The target is major sperm protein from Strongyloidea.

Target sequence: MAEPSKPTQPTEEKSEKITPEKALSVDPDCAYFNVTGGKSDHMLVNLGEGRLAVKIRCSNNNLYRVSPSAMFIEAGQCQNLVVIRSAGPARSDKLILQFLQCDKDVEDCKEFFKQADKNGLKPETLRITLRMVGDKGYRVIPSREVTDDAIS

Starting binder sequence: NKVEKQILNTLDQYLEFLKRQAKKLKNPERKIRFVRRRFKKLLKKIKKEFPKLRKLNKKEKQKQFRKTVKKIRKKFREVLEEIEEEDAKEN

Here is the predicted structure of the unmutated complex.
């Protein structure tokens, strides 16, 4: 009768948490709007040691505009993101913030993502949830003022 | 030294962000004073850690940077919610 002869001594194999931290963060990661529309601000922070290229995608481009829709963020720096909702029917949506490390000499962010896609490089992502004011379980009123900065 | 500057700059950016939000709300001067007071207390706590931070190697400094930014983000979310709740109670 053959037995496996491999010794099996359970050693502490370190049980460290091995979840890699993402290099990009966003605050807040949720926004609440009325059907009449509105504006939300979000802070992005580059927590990494290298430059990030960031591109924003939305599940509903008919209702939402973002500014900027693509950007670079240097290591340890922050960037403001503005989300503007048009008037329209109530629904839940999301923004997907795609990000990649990039060299300092990259100048065209959208082209950089296009080339990365061609090369099969998949960006990391974050999400901003876009909800209606009533979804929070108590009334939270979004900012009541819309600045004219977004009008061309 | 570099990491301290990054931490202070990050804190300043979050503070300025909150001030911009408060300006959109009712009674903005009171809300801005509230925001400044809360972040002044946070700044004091963070600065107390700078002597220890200076003794860390590069990898440990980066880890501390992320940890400190996590504290800033938590305070940011608390303060933002507080000014929004106060605004919702006002006429």
């Amino acid at each position: 009768m053959a037995e496996p002869s491999k010794p099996t001594q359970p050693t502490e194999e370190k049980s460290e948490k091995i979840t890699p931290e993402k290099a990009l963060s966003v605050d807040p990661d949720c926004a609440y709007f009325n059907v009449t529309g509105g504006k939300s601000d979000h802070m992005l922070v580059n927590l990494g040691e290298g430059r990030l290229a960031v591109k924003i995608r939305c599940s509903n481009n008919n209702l939402y505009r973002v500014s900027p829709s693509a950007m670079f963020i240097e290591a340890g720096q922050c960037q403001n993101l503005v989300v503007i909702r048009s008037a329209g029917p109530a629904r839940s949506d999301k923004l997907i913030l795609q990000f990649l490390q990039c060299d300092k000499d990259v100048e065209d962010c959208k082209e950089f993502f296009k080339q990365a896609d061609k090369n099969g490089l998949k960006p990391e992502t974050l999400r901003i949830t876009l909800r209606m004011v009533g979804d929070k379980g108590y009334r939270v009123i979004p900012s009541r003022e819309v600045t004219d900065d977004a009008i061309s | 030294n570099k990491v301290e500057k990054q931490i202070l700059n990050t804190l300043d950016q979050y503070l300025e962000f909150l001030k911009r939000q408060a300006k959109k709300l009712k009674n903005p001067e009171r809300k801005i004073r509230f925001v400044r007071r809360r972040f002044k207390k946070l700044l004091k706590k963070i600065k107390k850690e700078f002597p220890k931070l200076r003794k860390l190697n590069k990898k440990e400094k980066q880890k501390q940077f992320r940890k400190t930014v996590k504290k800033i983000r938590k305070k940011f979310r608390e303060v933002l919610e507080e000014i929004e709740e106060e605004d919702a109670k006002e006429n």

Every structure and binding outcome described here comes from computation rather than experiment.

## Round 1: position 91

Would glutamine in place of the binder's Asn91 likely compromise its hold on the target?

Result: Unlikely; the predicted hold stays about the same. Residue 91 ends the chain in a loop, and neither amide side chain keeps in touch with the target. The starting design remains the baseline, the best design so far, on which each new mutation is made.

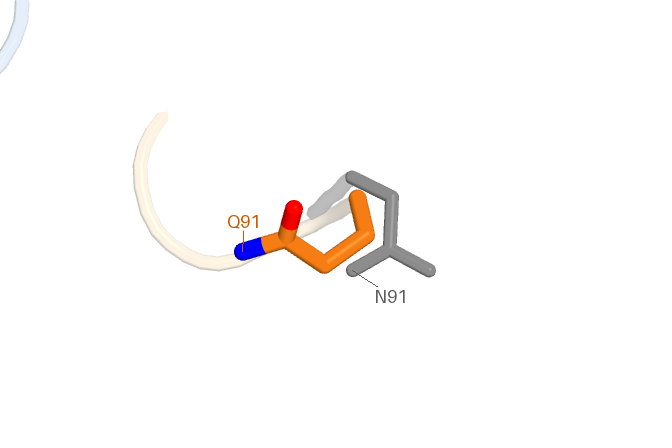
Glutamine in place of Asn91, with no target residue near enough to draw; close-ups show the old side chain in gray, the new one in orange and target residues in blue. The close-ups each come from a single predicted structure, whose polar contacts are dashed; the text goes by what most predictions agree on, which may be fewer bonds.

## Round 2: position 26

Does glycine in place of the binder's Lys26 leave predicted affinity intact?

Result: Yes, it is essentially intact. This loop position makes no lasting contact with the target as either residue, which probably explains why the side chain and its charge can go. The baseline is unchanged.

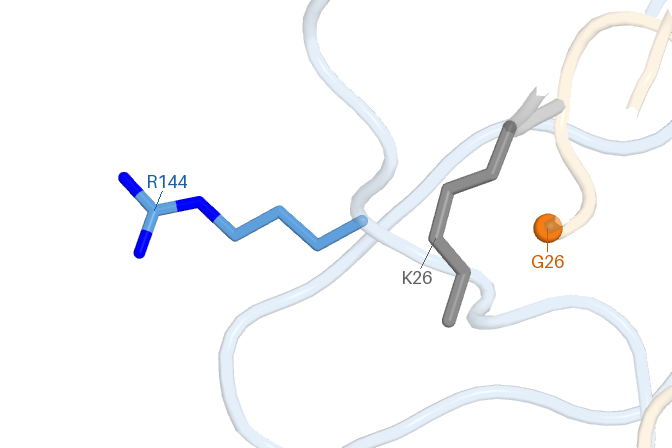
Glycine in place of Lys26, with the target's Arg144.

## Round 3: position 6

If methionine were adopted in place of the binder's Gln6, would it be worth keeping?

Result: Not especially; predicted binding barely changes, so glutamine stays. Both residues rest against the target's Gly76 from helix 1. Glycine has no side chain and leaves its backbone exposed, a surface that either flexible residue seems able to cover.

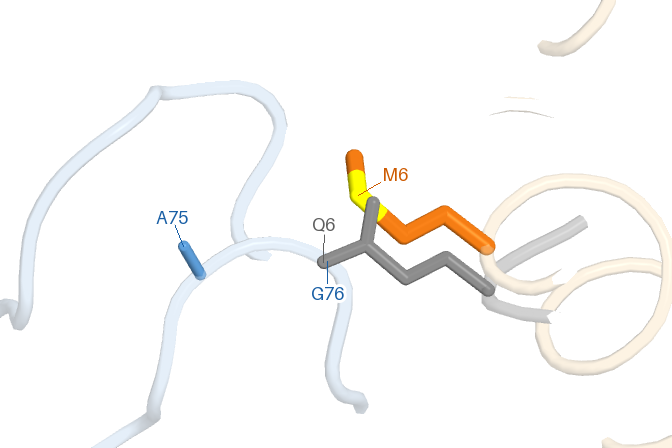
Methionine in place of Gln6, with the target's Ala75 and Gly76.

## Round 4: position 21

Does lysine in place of the binder's Gln21 compromise binding relative to the baseline?

Result: No, it is predicted to match the baseline, which stands. Gln21, on helix 1, only grazes the target's Asp41. Lysine could in principle pair with that acid, but it forms no stable contact in the model.

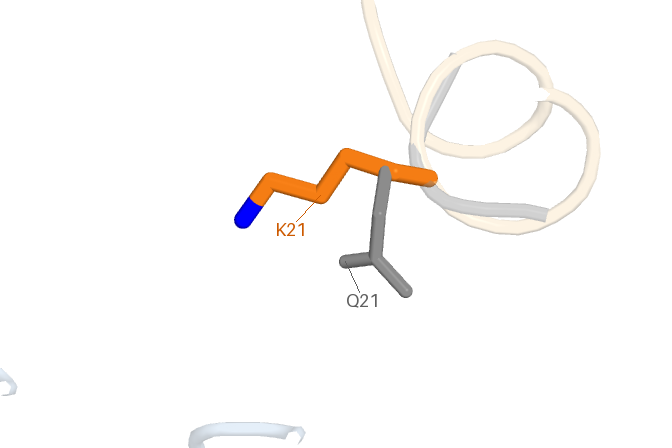
Lysine in place of Gln21, with no target residue near enough to draw.

## Round 5: position 10

Would tryptophan in place of the binder's Thr10 be expected to weaken its grip?

Result: Yes, the predicted grip is far weaker, and threonine stays. Thr10, on helix 1, sits against the target's Cys78. Tryptophan reaches Met43 and Val45 as well, but the binder moves. Its Gln13 leaves the target's Cys78, and its Gln62 loses both a hydrogen bond to the backbone of the target's Leu47 and a contact with Glu49. The large ring probably needs more room than this site offers.

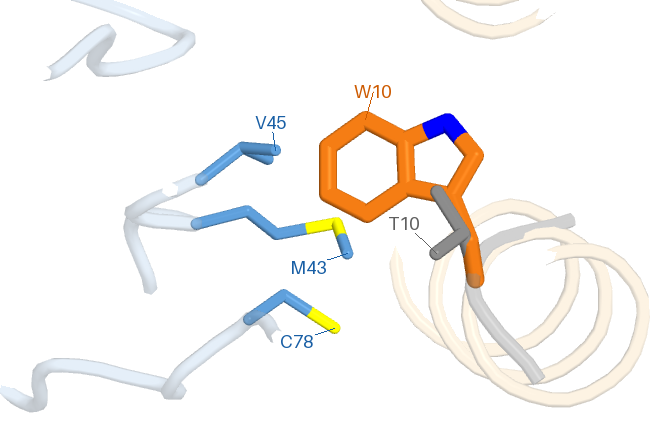
Tryptophan in place of Thr10, with the target's Met43, Val45 and Cys78.

## Round 6: position 73

Does predicted affinity survive with asparagine in place of the binder's Arg73?

Result: No, it drops sharply, so arginine is retained. From helix 3, Arg73 lies against the target's Ser25 and Asp27 and forms a salt bridge with the latter. Short, neutral asparagine offers only a hydrogen bond to Asp27.

The binder also repositions. Its Thr10 gains a hydrogen bond to the backbone of the target's Gly76, but its Gln6 leaves Gly76 and its Tyr14 loses all contact with Asp27. Arginine's reach and charge both seem to suit this acidic spot.

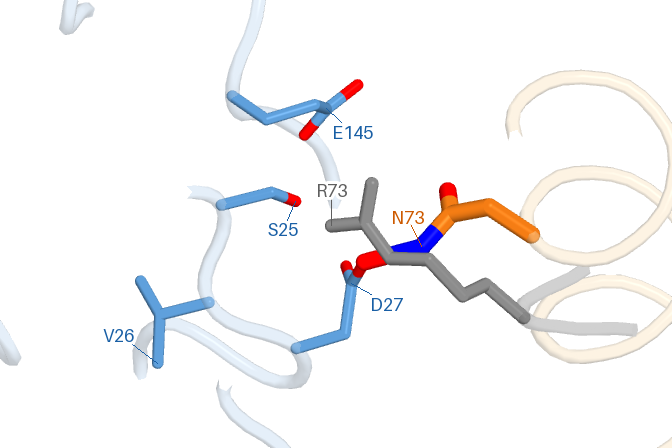
Asparagine in place of Arg73, with the target's Ser25, Val26 and Asp27.

## Round 7: position 24

Would glutamate in place of the binder's Lys24 be worth adopting?

Result: Not especially; modelled binding hardly moves, and the baseline stands. Lys24, on helix 1, forms a salt bridge with the target's Asp41 and touches Ser143. Glutamate gives up both with no apparent penalty. An exposed salt bridge can be worth little, since water stabilizes the separated charges well.

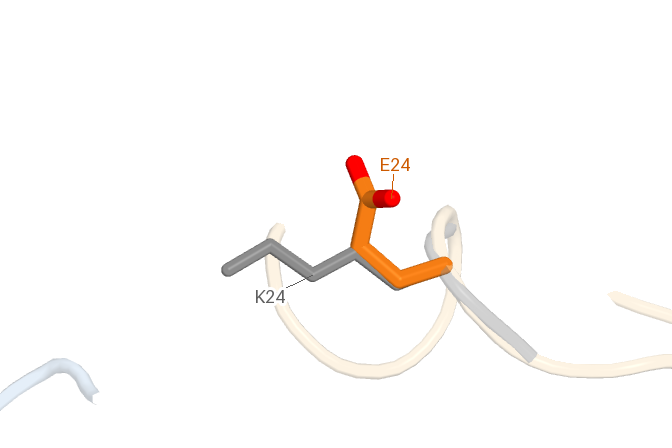
Glutamate in place of Lys24, with no target residue near enough to draw.

## Round 8: position 24

Does tyrosine in place of the binder's Lys24 set binding back?

Result: No, the prediction is level with the baseline, so lysine remains. Tyrosine trades the contacts with the target's Asp41 and Ser143 for one with Arg144. Basic, acidic and aromatic residues all fare alike here, suggesting that this position contributes little.

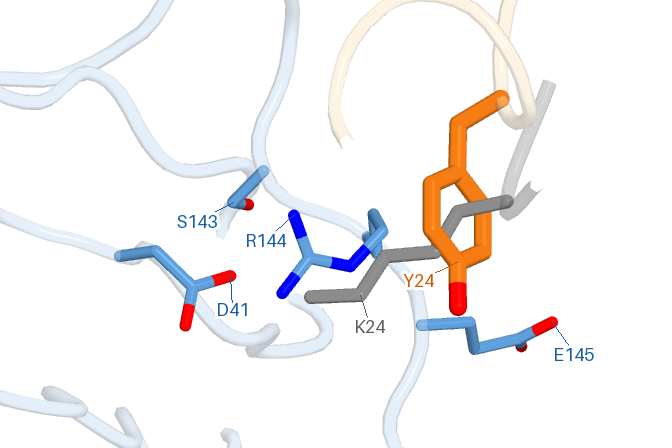
Tyrosine in place of Lys24, with the target's Asp41, Ser143, Arg144 and Glu145.

## Round 9: position 14

Would phenylalanine in place of the binder's Tyr14 likely loosen its hold?

Result: Unlikely; the hold is predicted to tighten, and this design becomes the baseline. Tyr14, on helix 1, lies against the target's Asp27, Met43 and Val45 and hydrogen-bonds to Asp27. Phenylalanine lacks the hydroxyl and keeps only the Met43 and Val45 contacts.

The ring on this nonpolar patch appears to be what matters. The hydroxyl's bond may not repay the cost of shedding water, especially as the binder's Arg73 and Arg77 already serve that aspartate.

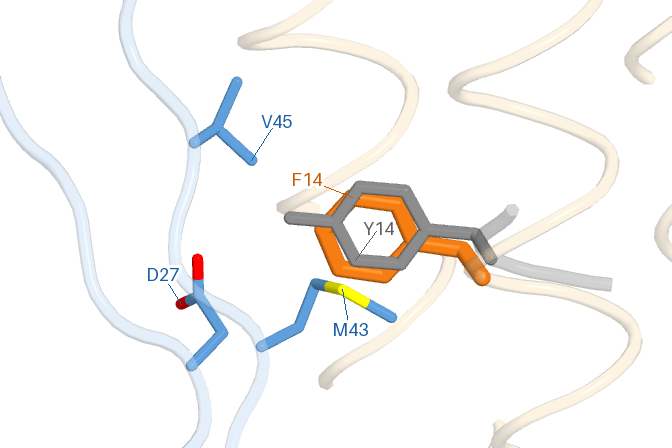
Phenylalanine in place of Tyr14, with the target's Asp27, Met43 and Val45.

## Round 10: position 17

Does arginine in place of the binder's Phe17 preserve the expected affinity?

Result: No, the prediction is far worse, and phenylalanine stays. Phe17, on helix 1, covers the target's Pro28, Asp41, His42 and Met43. With arginine, the binder cannot be placed reliably, so its new contacts are unknown. A flexible, charged side chain is plausibly a poor substitute for a flat ring against proline and methionine, even with an acid nearby.

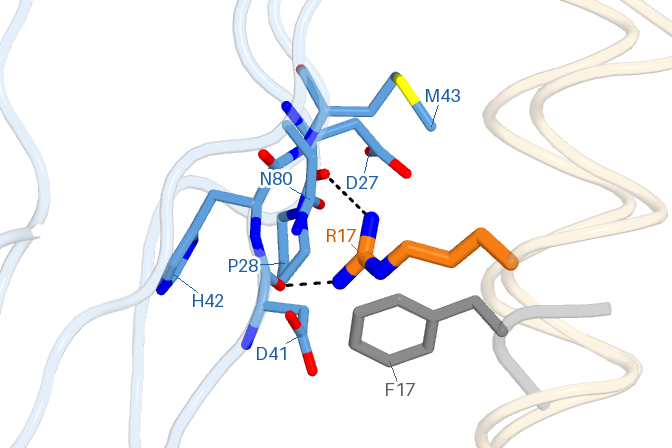
Arginine in place of Phe17, with target residues including Pro28, Asp41, His42 and Met43.

## Round 11: position 87

If serine were used in place of the binder's Asp87, would it merit keeping?

Result: Not particularly; computed binding is much the same. Near the end of helix 3, neither residue engages the target consistently, so the lost charge probably matters little. The baseline keeps Asp87.

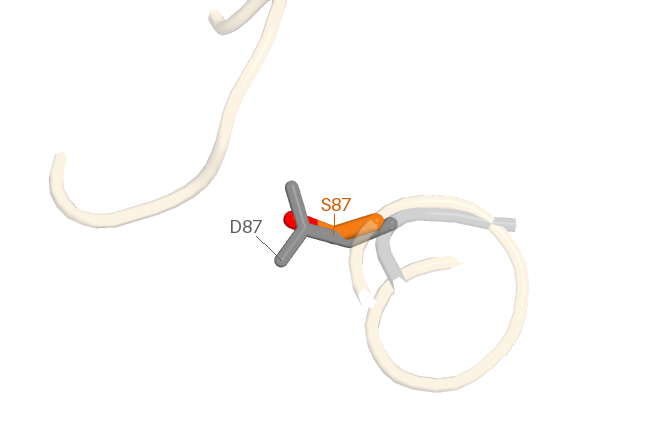
Serine in place of Asp87, with no target residue near enough to draw.

## Round 12: position 14

Does isoleucine in place of the binder's Phe14 compromise binding relative to the baseline?

Result: Yes, by a large predicted margin, so Phe14 is retained. Where phenylalanine meets the target's Met43 and Val45, isoleucine only brushes Met43. The binder settles differently: its Gln6 loses a hydrogen bond to the backbone of the target's Ala75, and its Ala88 leaves the target's Tyr138.

Hydrophobicity alone seems insufficient. Both aromatic residues span this patch, whereas the shorter, branched isoleucine apparently cannot.

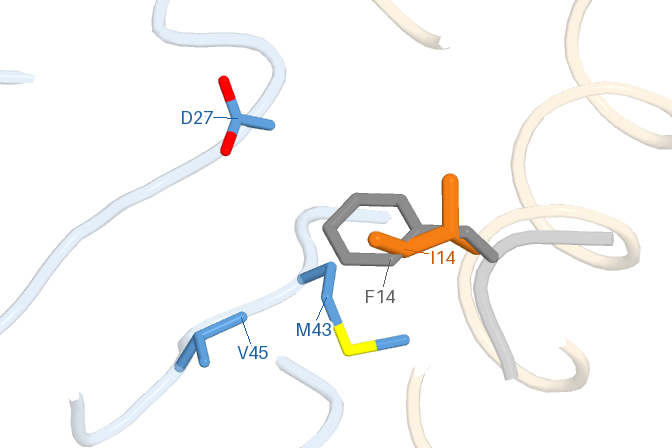
Isoleucine in place of Phe14, with the target's Asp27, Met43 and Val45.

## Round 13: position 76

Would asparagine in place of the binder's Phe76 be likely to undermine its grip?

Result: Unlikely; the modelled grip strengthens, and this becomes the baseline, with Phe14 carried along. Phe76, on helix 3, presses against the target's Asp27 and Pro28, while asparagine makes only glancing contact with Asp27. As the binder resettles, its Arg20 gains a salt bridge to the target's Asp41 and its Ala88 leaves the target's Tyr138.

A small polar residue may suit the charged Asp27 better than a bulky ring, or may let the helices seat better. The contacts do not separate these possibilities.

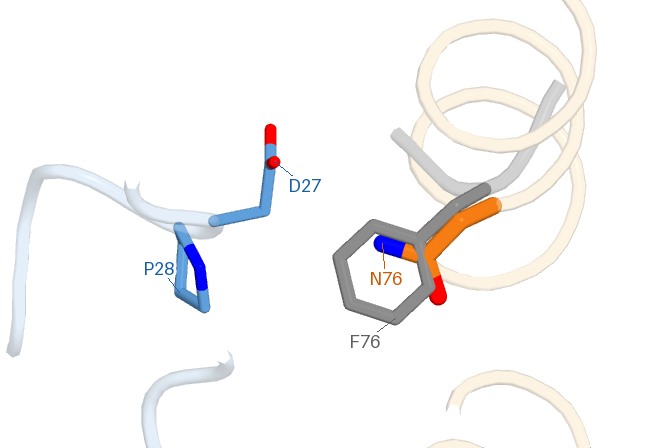
Asparagine in place of Phe76, with the target's Asp27 and Pro28.

## Round 14: position 6

Does leucine in place of the binder's Gln6 leave computed affinity intact?

Result: Yes, it is about the same, and the baseline stands. Gln6 here touches the target's Gly76 and hydrogen-bonds to the backbone of Ala75. Leucine keeps only the Gly76 contact. Together with the methionine result, this suggests that the position needs no polar group.

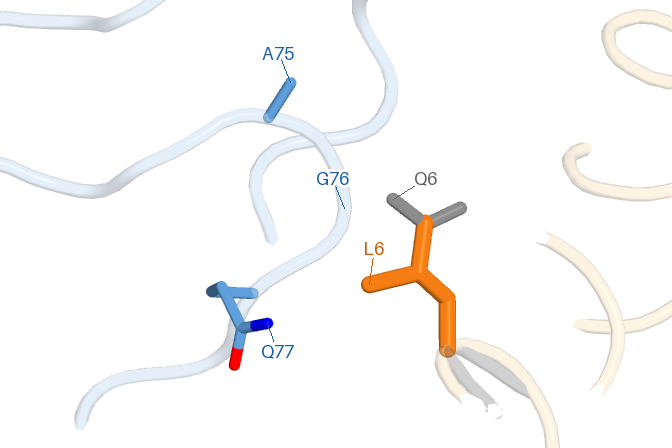
Leucine in place of Gln6, with the target's Ala75, Gly76 and Gln77.

## Round 15: position 9

Would leucine in place of the binder's Asn9 be worth taking forward?

Result: No, predicted binding declines, so asparagine stays. Asn9, on helix 1, hydrogen-bonds to the target's Gln77. Leucine is similar in size but cannot make that bond, and it scarcely reaches Gln77. The likely cost is a polar pairing lost with no useful packing in return.

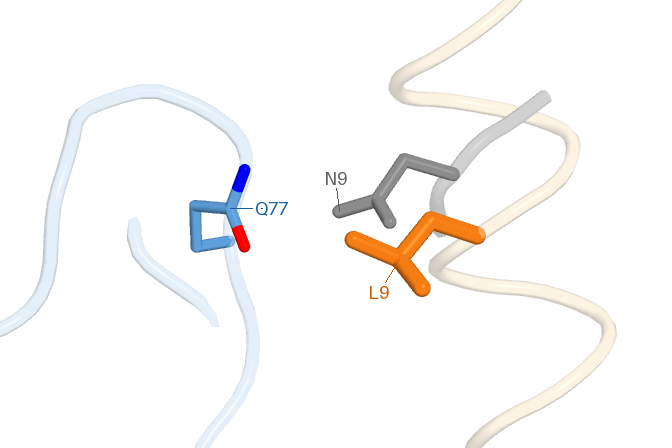
Leucine in place of Asn9, with the target's Gln77.

## Round 16: position 13

Does isoleucine in place of the binder's Gln13 harm binding relative to the baseline?

Result: Yes, it is predicted to bind less well and is dropped. Both residues contact the target's Met43 and Cys78 from helix 1. With isoleucine, the binder's Phe14 gains contact with Cys78 and its Val69 with the target's Val45. Meanwhile, the binder's Thr10 leaves Cys78 and its Lys24 loses the salt bridge to Asp41.

These exchanges do not clearly explain the decline, particularly as that salt bridge seemed dispensable earlier. The branched side chain may simply fit less comfortably than flexible glutamine.

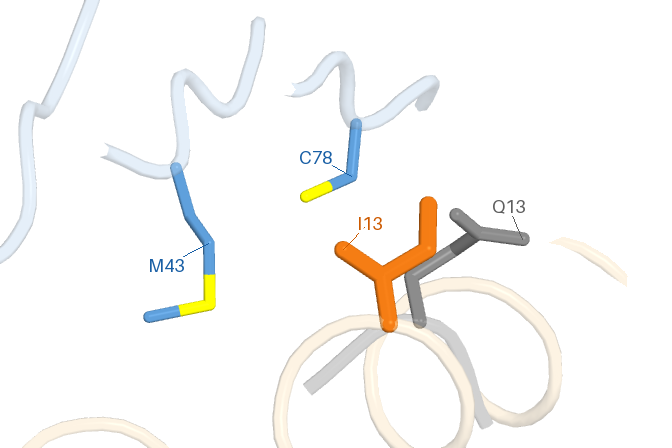
Isoleucine in place of Gln13, with the target's Met43 and Cys78.

## What the predictions favor

The best design comes from round 13 and carries phenylalanine in place of Tyr14 and asparagine in place of Phe76. It is predicted to bind far better than the start, with a confidently modelled interface.

Final binder sequence: NKVEKQILNTLDQFLEFLKRQAKKLKNPERKIRFVRRRFKKLLKKIKKEFPKLRKLNKKEKQKQFRKTVKKIRKKNREVLEEIEEEDAKEN

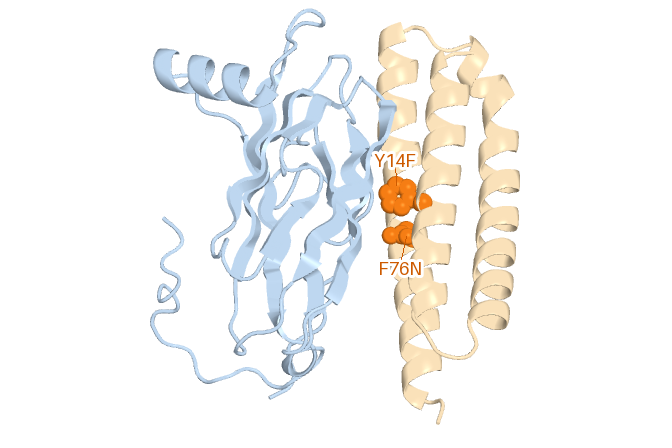
The final complex, with the target in pale blue, the binder in pale orange and the side chains that differ from the start as orange spheres.

On binder helix 1, the predictions favor aromatic rings at positions 14 and 17, over the target's Met43, Val45 and Pro28. Beside them, they favor a compact residue at 10 against the target's Cys78, glutamine at 13, and a hydrogen-bonding side chain at 9 for the target's Gln77.

On helix 3, they favor a long, positive side chain at 73 for the target's Asp27 and a small polar one at 76. The binder's Gln62, Phe65, Arg66 and Val69 surround the target's Leu47, and its Arg20, Arg66, Lys70, Arg77 and Glu84 form salt bridges, though none of these positions was varied.

Binder positions 6, 21, 24, 26, 87 and 91 tolerate the mutations tried. The predictions argue against great bulk at 10, aliphatic replacements at 9, 13 and 14, arginine in place of the ring at 17, and a short, neutral residue at 73.